# Minibinder design against a Streptomyces echinatus TPR protein

A lone tryptophan stands out in the helical binding site of the target, a tetratricopeptide repeat (TPR) protein from Streptomyces echinatus. Methionines, alanines and several charged residues share the surface with it.

Target sequence: MDHPYTLTIRASLARMQEDAAEAVEAYARMLAVQKRLLGADHPDTLTTLNNLAGVRAWAGDTAGATGAYAELVEHMVRVQGPDHPGTLATQGNLARSHREAGNLEHAISLYEQTLADCVRALGEDDPLTGAIRIDLAAVVAQREGRDEAS

Starting binder sequence: MSDLEKRLEKIRKKVKKLRKKEKKVINLPQVNRLFSKGLKVFKELIEFLEIAEEEDPSYLKDAAEILKELQEIFREIRKKQKEVQKKEAEKQ

Folding the sequences together gives this model.
């Protein structure tokens, strides 16, 4: 028998996921406008693409989000280079999308690569480098917790 | 005082309200309501941009700044939603 508080949380999460799906469509409209006004390669357009990928995951489309992040990383590498902070941040989001999909080993590999790139390009003390280091530690701990339970 | 200028100012005020509410959110129902309100404002901004593109592109820069702020609010909402979900999972 579910506790009333648990049912309220489930309803809130379901409503949020429905709103996130609606947001995916709204982001598609915003991107169409941005592409016409700024071009596909403009930093603001790329930022919106990154956020759209996140909203896809929020809407429950984890595979779609992962694919979108991978494609966006390849695009950003071509447009602004592999060492640009925006490119590195999106690589981190790609790693996180694999973690959310349960692909913990792949996520760890991507986080390790991204961390090395952040250290080299941005330095040890850069806030993004720190954020990636924290995310890597969290996914390693998640994997260890899963192994202990099995 | 153009119609576009009035629309943009209304949107700007709504985004300011969202930012203030975002800082006070502590539970999932509040997160959900804030996201729903933010999505309505996001759609208003899209409509504004579509009109401004044709009628007066000089407003596009200010609208882009508002868009950046609104997208930051969405990311913070998602972060808070994940934090509350994690705390609930740890209780079980």
């Amino acid at each position: 028998m579910d506790h009333p508080y648990t049912l309220t949380i489930r309803a809130s999460l379901a409503r949020m996921q429905e709103d996130a799906a609606e947001a995916v469509e709204a982001y598609a409209r915003m991107l169409a406008v941005q592409k016409r006004l700024l071009g596909a390669d403009h930093p603001d357009t790329l930022t919106t693409l990154n956020n759209l990928a996140g909203v896809r995951a929020w809407a429950g489309d984890t595979a779609g989000a992962t694919g979108a992040y991978a494609e966006l990383v390849e695009h950003m590498v071509r447009v602004q280079g592999p060492d640009h902070p925006g490119t590195l941040a999106t690589q981190g989001n790609l790693a996180r999308s694999h973690r959310e999909a349960g692909n913990l080993e792949h996520a760890i590999s991507l986080y390790e690569q991204t961390l090395a790139d952040c250290v080299r390009a941005l330095g040890e003390d850069d806030p993004l480098t720190g954020a990636i280091r924290i995310d890597l530690a969290a996914v390693v701990a998640q994997r260890e917790g899963r192994d202990e339970a099995s | 005082m153009s119609d576009l200028e009035k629309r943009l100012e209304k949107i700007r005020k709504k985004v300011k309200k969202l930012r203030k509410k975002e800082k006070k959110v502590i539970n999932l129902p509040q997160v959900n309501r804030l996201f729903s309100k933010g999505l309505k404002v996001f759609k208003e901004l899209i409509e504004f941009l579509e009109i401004a593109e044709e009628e007066d592109p000089s407003y596009l820069k200010d609208a882009a700044e508002i868009l950046k702020e609104l997208q930051e609010i969405f990311r913070e909402i998602r972060k808070k939603q994940k934090e509350v979900q994690k705390k609930e999972a740890e209780k079980q």

The 92-residue binder meets the target through its second and third helices, both of which reach the tryptophan, Trp58. All structures and outcomes here come from comparing computer predictions of the complex, and none is measured. Each trial is made from, and compared with, the best design so far.

## The target-facing side of helix 2

Trial 1 combines I46F, K68F and I77A, and computed binding goes down sharply. In the starting design, binder Ile46 rests on target Ala26, Arg29 and Met30, binder Lys68 forms a salt bridge with target Asp44, and binder Ile77 lies against target Trp58. The variant has no reliably predicted pose, so its contacts are unknown. Crowding by the new ring at 46, loss of the charge pair and reduced packing are all possible causes. The starting design is kept.

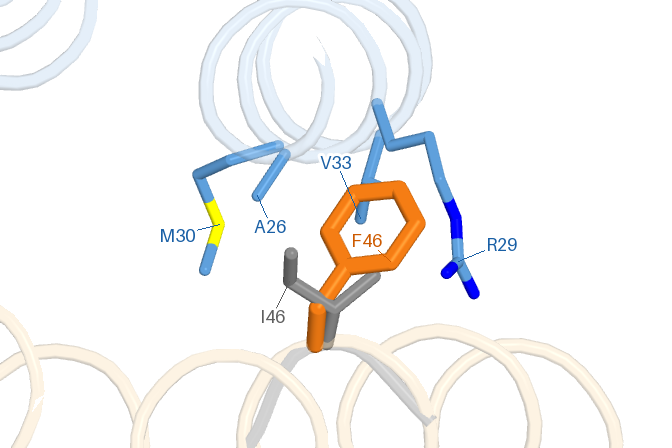
I46F, overlaid on the earlier pose, with the old side chain gray, the new one orange, and target Ala26, Arg29, Met30 and Val33 blue. Dashes in these pictures mark polar contacts in a single prediction; the description keeps to bonds found in a majority of the models.

Trial 2 brings in N32F, L39F and I46V, which together are predicted to stabilize the complex. Binder Asn32 touches target Arg15 and Met16 and hydrogen-bonds to the Met16 backbone, whereas Phe32 lies across target Ser12, Leu13 and Met16. Binder Leu39 meets target Glu22 and Ala23, whereas Phe39 settles among target Met16, Asp19, Ala20, Ala23, Val55 and Trp58. Binder Val46 keeps the isoleucine's partners.

Elsewhere, binder Pro29 gains contact with target Tyr5, Thr8 and Ile9, while binder Val31 leaves target Met16 and binder Phe35 leaves target Asp19 and Ala20. The broad rings plausibly fill this largely nonpolar surface better, although no single mutation can take the credit. All three are carried forward.

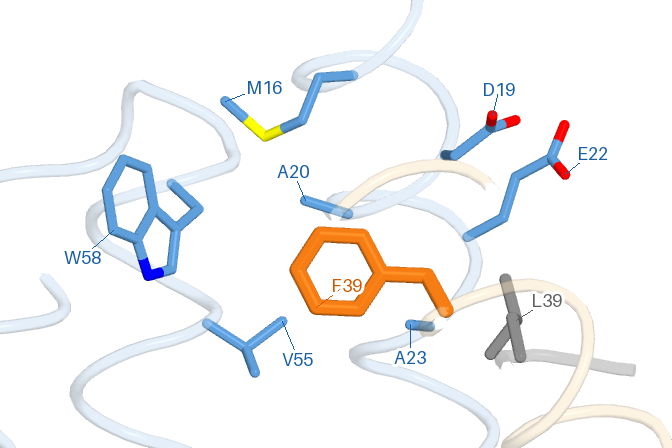
L39F, shown with target Met16, Asp19, Ala20, Glu22, Ala23, Val55 and Trp58.

In trial 3, F32L, S36A and R78A are predicted to destabilize the complex severely. They remove the ring on target Ser12, Leu13 and Met16, the hydrogen bond from binder Ser36 to target Asp19, and the salt bridge from binder Arg78 to target Glu100. The variant cannot be placed on the target with confidence, and any of these losses could contribute. The mutations are dropped.

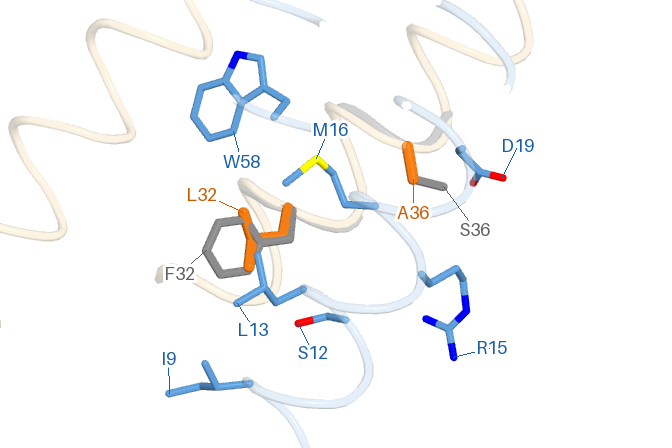
F32L and S36A, overlaid on the earlier pose, near target Ser12, Leu13, Met16 and Asp19.

With S36E, F42L and L49E in trial 4, computed binding falls steeply. Beforehand, binder Ser36 bonds to target Asp19, binder Phe42 covers target Ala26, Tyr27 and Met30, and binder Leu49 sits on target Met30 and Val33. No dependable pose emerges afterward. One glutamate would face a like charge and the other a nonpolar patch, while leucine would cover less than the ring, so each change is suspect. None is kept.

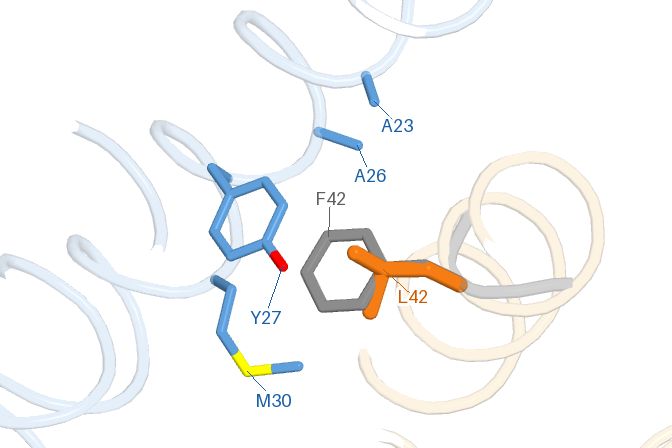
F42L, overlaid on the earlier pose, beside target Ala23, Ala26, Tyr27 and Met30.

## The charged rim

Trial 5 makes N27T, I51K and R78Q, and computed binding goes up. Binder position 27, in a loop, only grazes target Tyr5 with either side chain, and position 51 has no lasting target contact. Binder Arg78 pairs with target Glu100 but also presses against the positively charged target Arg96, while neutral Gln78 lies on target Trp58 instead. Relief of charge repulsion is a reasonable explanation, though R78Q is not tested alone. All three join the best design so far.

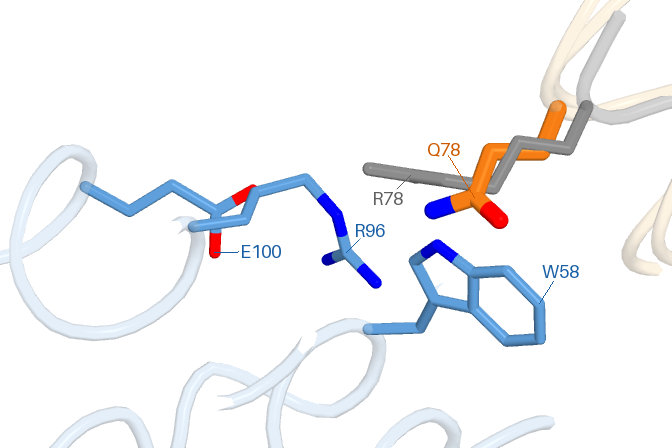
R78Q, shown with target Trp58, Arg96 and Glu100.

K43V, alone in trial 6, leaves computed binding essentially unchanged. Binder Lys43 forms a salt bridge with target Glu22, whereas valine only brushes target Glu22, Ala23 and Ala26. Meanwhile, binder Lys40 gains contact with target Asp19. The bridge may be worth little, as is common for charge pairs exposed to water, or the new contact may offset its loss. Lys43 stays.

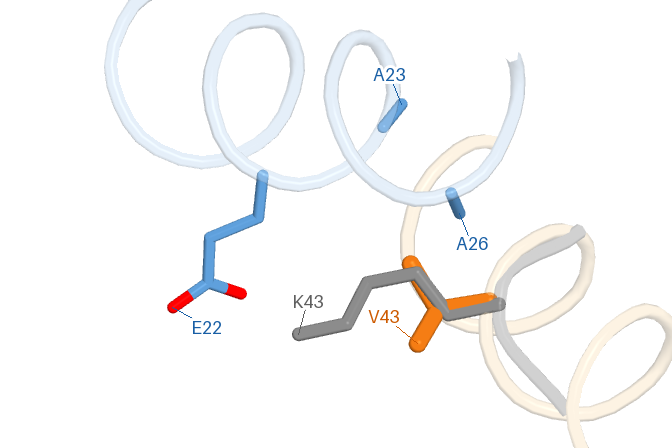
K43V, beside target Glu22, Ala23 and Ala26.

Trial 7 introduces L28T, S36A and K68P, a set predicted to destabilize the complex greatly. The original side chains supply packing on target Ile9, a hydrogen bond to target Asp19 and a salt bridge to target Asp44, respectively. The variant's position on the target is uncertain. Beyond those contacts, proline lacks the backbone hydrogen that a helix uses for bonding and may distort binder helix 3. The set is discarded.

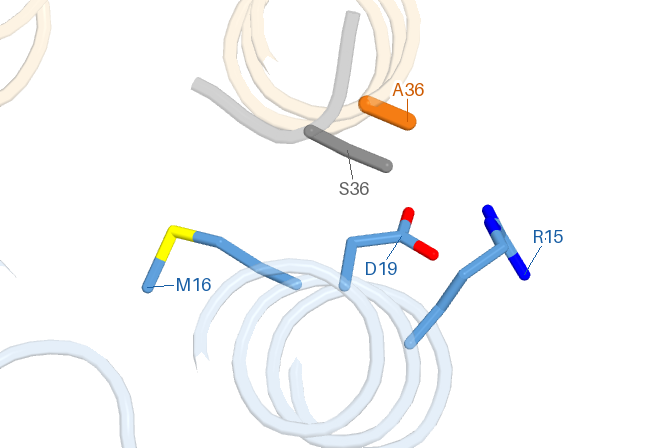
S36A, shown with target Arg15, Met16 and Asp19.

## The two ends and the middle of the helix 2 contact strip

Trial 8 tests F32I alone, and computed binding drops a long way. Binder Phe32 spans target Ser12, Leu13 and Met16, but with isoleucine the prediction finds no trustworthy arrangement. Being hydrophobic is evidently not enough here. A shorter side chain that branches next to the backbone probably fits this surface poorly compared with a flat ring. Phe32 is retained.

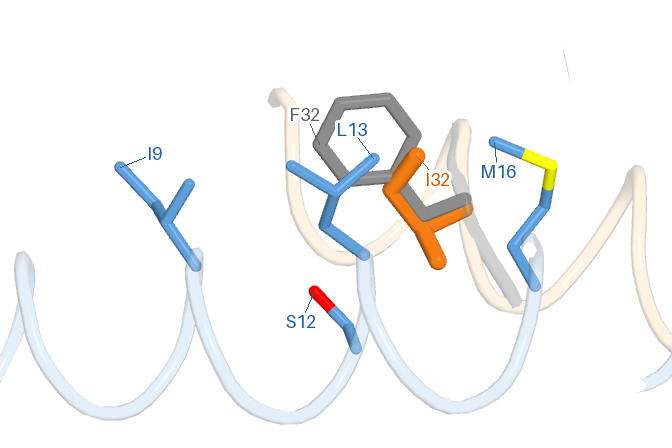
F32I, overlaid on the earlier pose, near target Ile9, Ser12, Leu13 and Met16.

The single mutation of trial 9, E53A, is predicted to destabilize the complex. Binder Glu53 forms a salt bridge with target Arg36, which alanine scarcely reaches. This charge pair appears to contribute more than the one removed in trial 6, or to be less easily compensated. The design keeps Glu53.

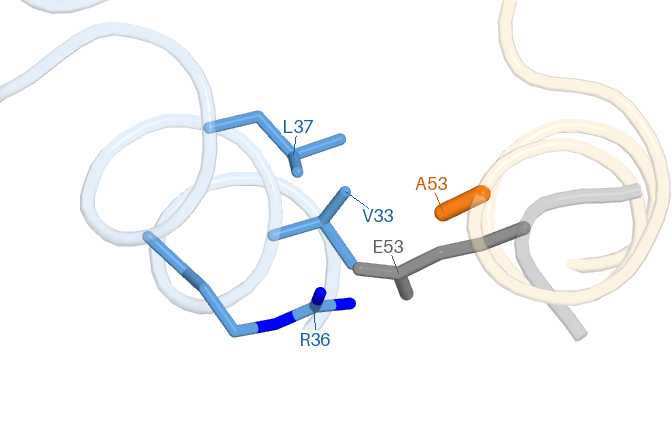
E53A, beside target Val33, Arg36 and Leu37.

In trial 10, F42Y, E53A and Q71S send computed binding far down. Before the change, binder Phe42 lies on target Ala26, Tyr27 and Met30, binder Glu53 pairs with target Arg36, and binder Gln71 touches target Asn51. The new contacts cannot be read because the pose is unreliable. The drop exceeds that of E53A alone, suggesting an added cost from burying the tyrosine hydroxyl, shortening residue 71, or both. Nothing is carried forward.

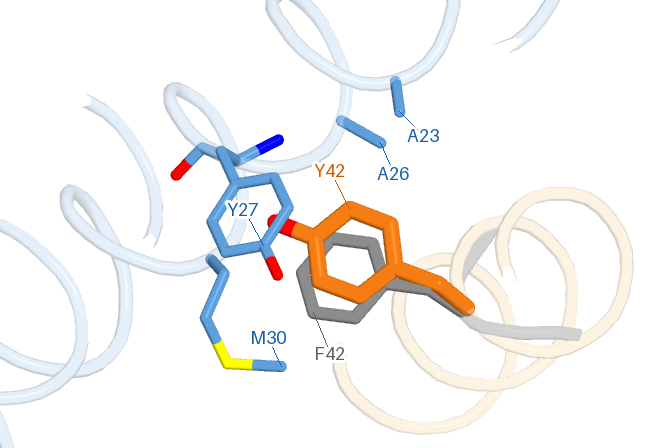
F42Y, overlaid on the earlier pose, with target Ala23, Ala26, Tyr27 and Met30.

Trial 11 applies F42A, K43V and Q78S, and the predicted result is a much less stable complex. The mutations take away the ring on target Ala26, Tyr27 and Met30, the bridge to target Glu22 and the glutamine on target Trp58, and no convincing pose remains. Since K43V alone makes little difference, suspicion falls on the other two, particularly the gap that alanine would leave at 42. The variant is set aside.

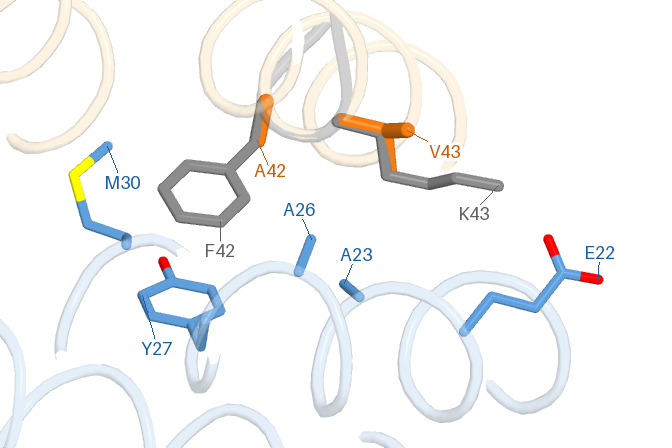
F42A and K43V, overlaid on the earlier pose, near target Glu22, Ala26, Tyr27 and Met30.

F32M, E53V and Q78K, in trial 12, are predicted to destabilize the complex strongly. Binder Met32 keeps target Ser12 and Met16 but loses Leu13. Binder Val53 cannot form the salt bridge and only skims target Val33, Arg36 and Leu37, while binder Lys78 retains little of the glutamine's contact with target Trp58. These separate losses probably add up, and the mutations are not adopted.

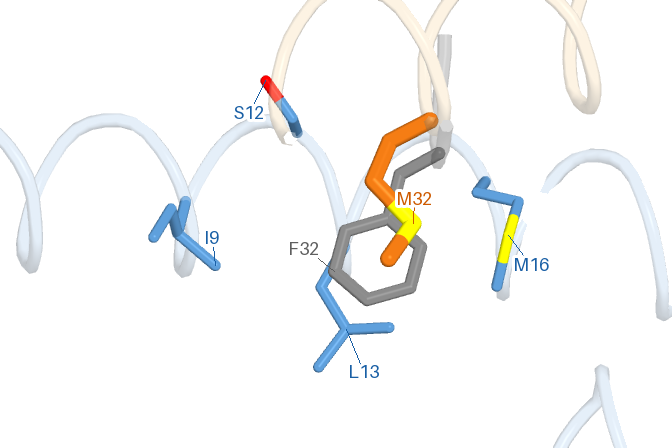
F32M, shown with target Ile9, Ser12, Leu13 and Met16.

## The surfaces around target Trp58, Met16 and Met30

Trial 13 makes only Q81Y, which is predicted to stabilize the complex. Binder Gln81 hardly reaches target Trp58, whereas tyrosine packs against it. Binder Lys40 also gains contact with target Asp19. An aromatic ring likely offers the tryptophan a broader surface than a flexible amide does. Tyr81 becomes part of the best design so far.

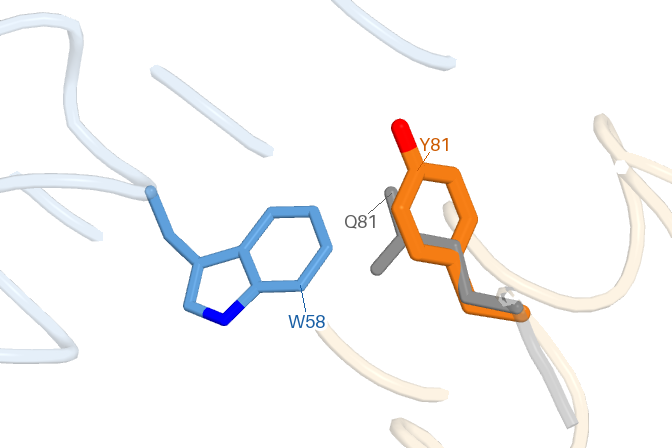
Q81Y, next to target Trp58.

Trial 14 combines P29L, F42G and L49Y, and computed binding goes down heavily. Binder Leu29 keeps target Thr8 and Ile9 but loses the proline's contact with Tyr5. Binder Gly42 gives up target Ala26 and Met30 and only grazes Tyr27, while binder Tyr49 adds target Gln34 to Met30 and Val33.

Neighboring contacts shift too: binder Phe32 gains target Ile9, for example, and binder Phe39 loses target Ala23. The gains seem too small to offset a missing ring and a helix-weakening glycine, although the mutations are not separated. All are dropped.

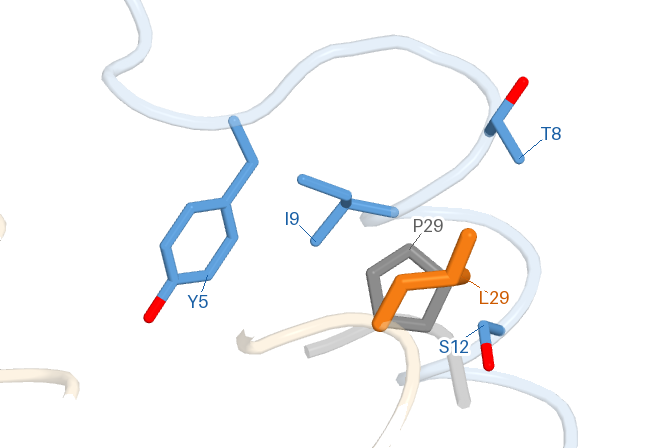
P29L, beside target Tyr5, Thr8, Ile9 and Ser12.

For S36N, K40F and K43R in trial 15, the prediction is a large destabilization. In the best design so far, target Asp19 takes a hydrogen bond from binder Ser36 and a salt bridge from binder Lys40, and target Glu22 pairs with binder Lys43. The variant has no well-defined placement. Arginine preserves the charge at 43, so disturbing the partners of target Asp19 seems the likelier cause. The earlier residues stay.

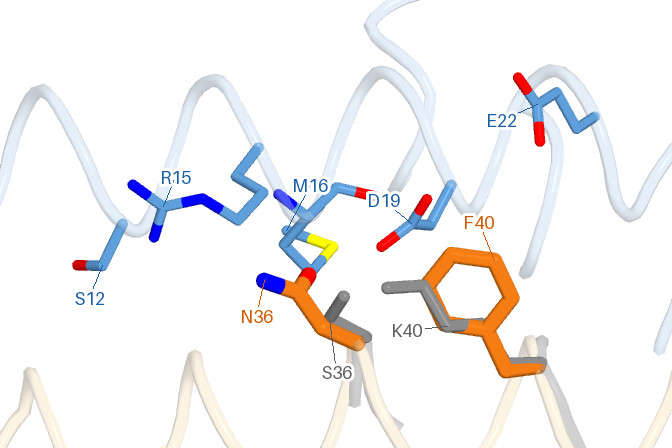
S36N and K40F, overlaid on the earlier pose, near target Arg15, Met16, Asp19 and Glu22.

Trial 16 introduces F39L, F42A and K43Q, and computed binding is far lower. The binder adopts a different pose. Its Leu39 keeps only target Val55 and Trp58 from the phenylalanine's pocket, with a backbone hydrogen bond to Trp58. Binder residue 42 moves from target Ala26, Tyr27 and Met30 to Met16 and Trp58, and binder residue 43 trades its bridge to target Glu22 for a faint touch on Trp58. The two rings may together hold the helix in register, and the design keeps all three original side chains.

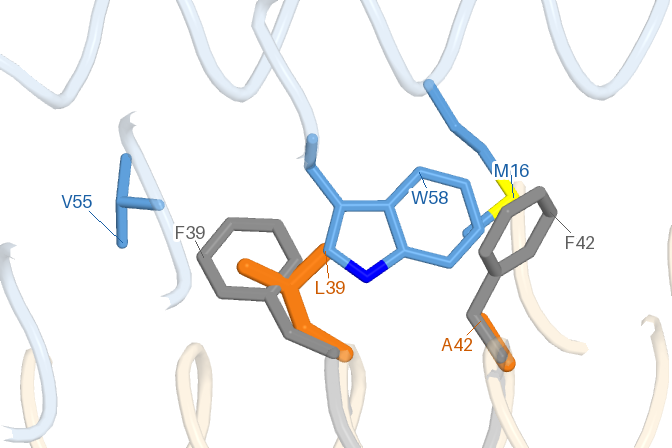
F39L and F42A, with the old binder overlaid on the new pose, near target Met16, Val55 and Trp58.

In trial 17, F32W is predicted to leave the stability of the complex about where it is. Tryptophan keeps target Ser12, Leu13 and Met16 and adds Ile9. However, binder Leu28 loses target Ile9, and binder Pro29 loses target Tyr5 and Thr8. The larger ring appears to gain contact at its neighbors' expense, and Phe32 remains.

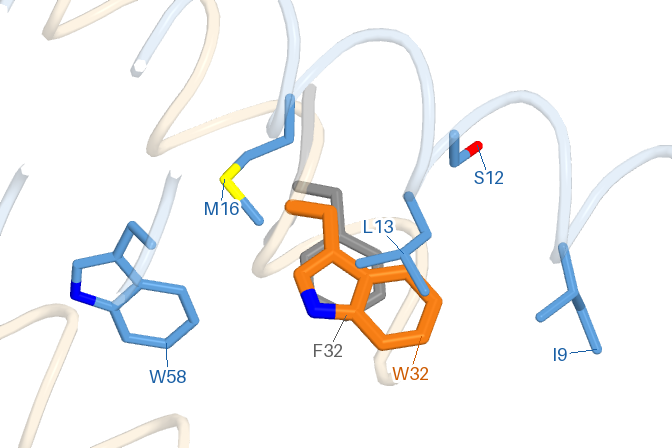
F32W, shown with target Ile9, Ser12, Leu13, Met16 and Trp58.

Trial 18 makes F39M, L49Q and F74L, and computed binding falls by a wide margin. Binder Met39 keeps target Asp19, Ala23 and Val55 but loses Met16, Ala20 and Trp58. Binder Gln49 holds target Met30 but not Val33, and binder residue 74 only brushes target Tyr27 either way.

Binder Val31 and Phe32 now reach target Trp58, and binder Gln71 bonds to target Thr48, but binder Lys40, Lys43 and Glu50 lose packing on their charged partners. Poorer filling of the nonpolar patches plausibly outweighs the gains. The mutations are not kept.

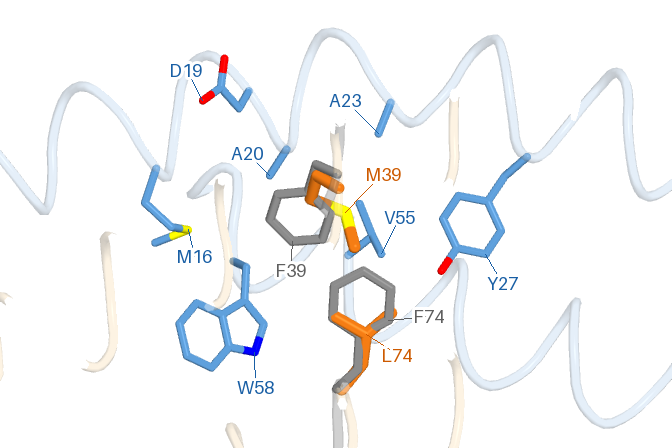
F39M and F74L, among target Met16, Asp19, Ala20, Ala23, Tyr27, Val55 and Trp58.

## The whole interface

The best design overall comes from trial 13 and carries N27T, N32F, L39F, I46V, I51K, R78Q and Q81Y. Its computed binding is far above that of the start, and its interface is predicted with confidence.

Final binder sequence: MSDLEKRLEKIRKKVKKLRKKEKKVITLPQVFRLFSKGFKVFKELVEFLEKAEEEDPSYLKDAAEILKELQEIFREIQKKYKEVQKKEAEKQ

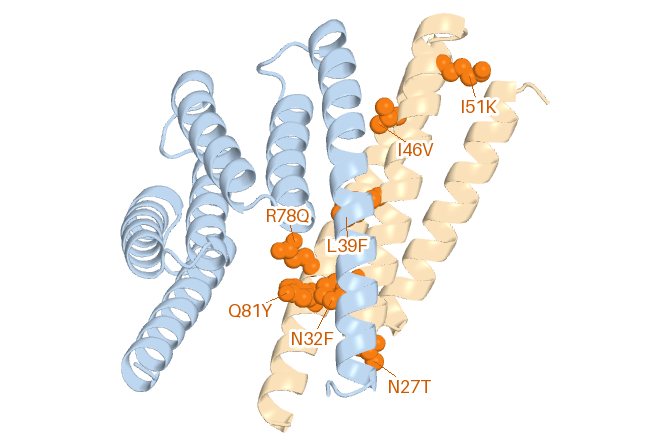
The final complex, with the target pale blue, the binder pale orange and the side chains that differ from the start as orange spheres.

The predictions favor a row of aromatic side chains along binder helix 2. Position 32 suits phenylalanine or tryptophan over target Ser12, Leu13 and Met16. Phenylalanine is also favored at 39, in the pocket between target Met16, Ala23 and Trp58, and at 42, on target Ala26, Tyr27 and Met30, although the evidence for these two comes from combined mutations. Binder Val46 and Leu49 continue the nonpolar strip over target Met30, and on helix 3 a tyrosine at 81 against target Trp58 raises computed binding.

Around that core, the predictions favor glutamate at binder position 53 for target Arg36. Less certainly, they favor serine at 36 and lysine at 40 for target Asp19, and neutral glutamine at 78. Binder position 43 tolerates valine in place of lysine. The changes to avoid most clearly are isoleucine at 32 and loss of the charge at 53. Replacing the rings at 39 or 42, putting polar residues at 49, and placing proline or glycine in the middle of a helix all appear only in variants with much lower computed binding.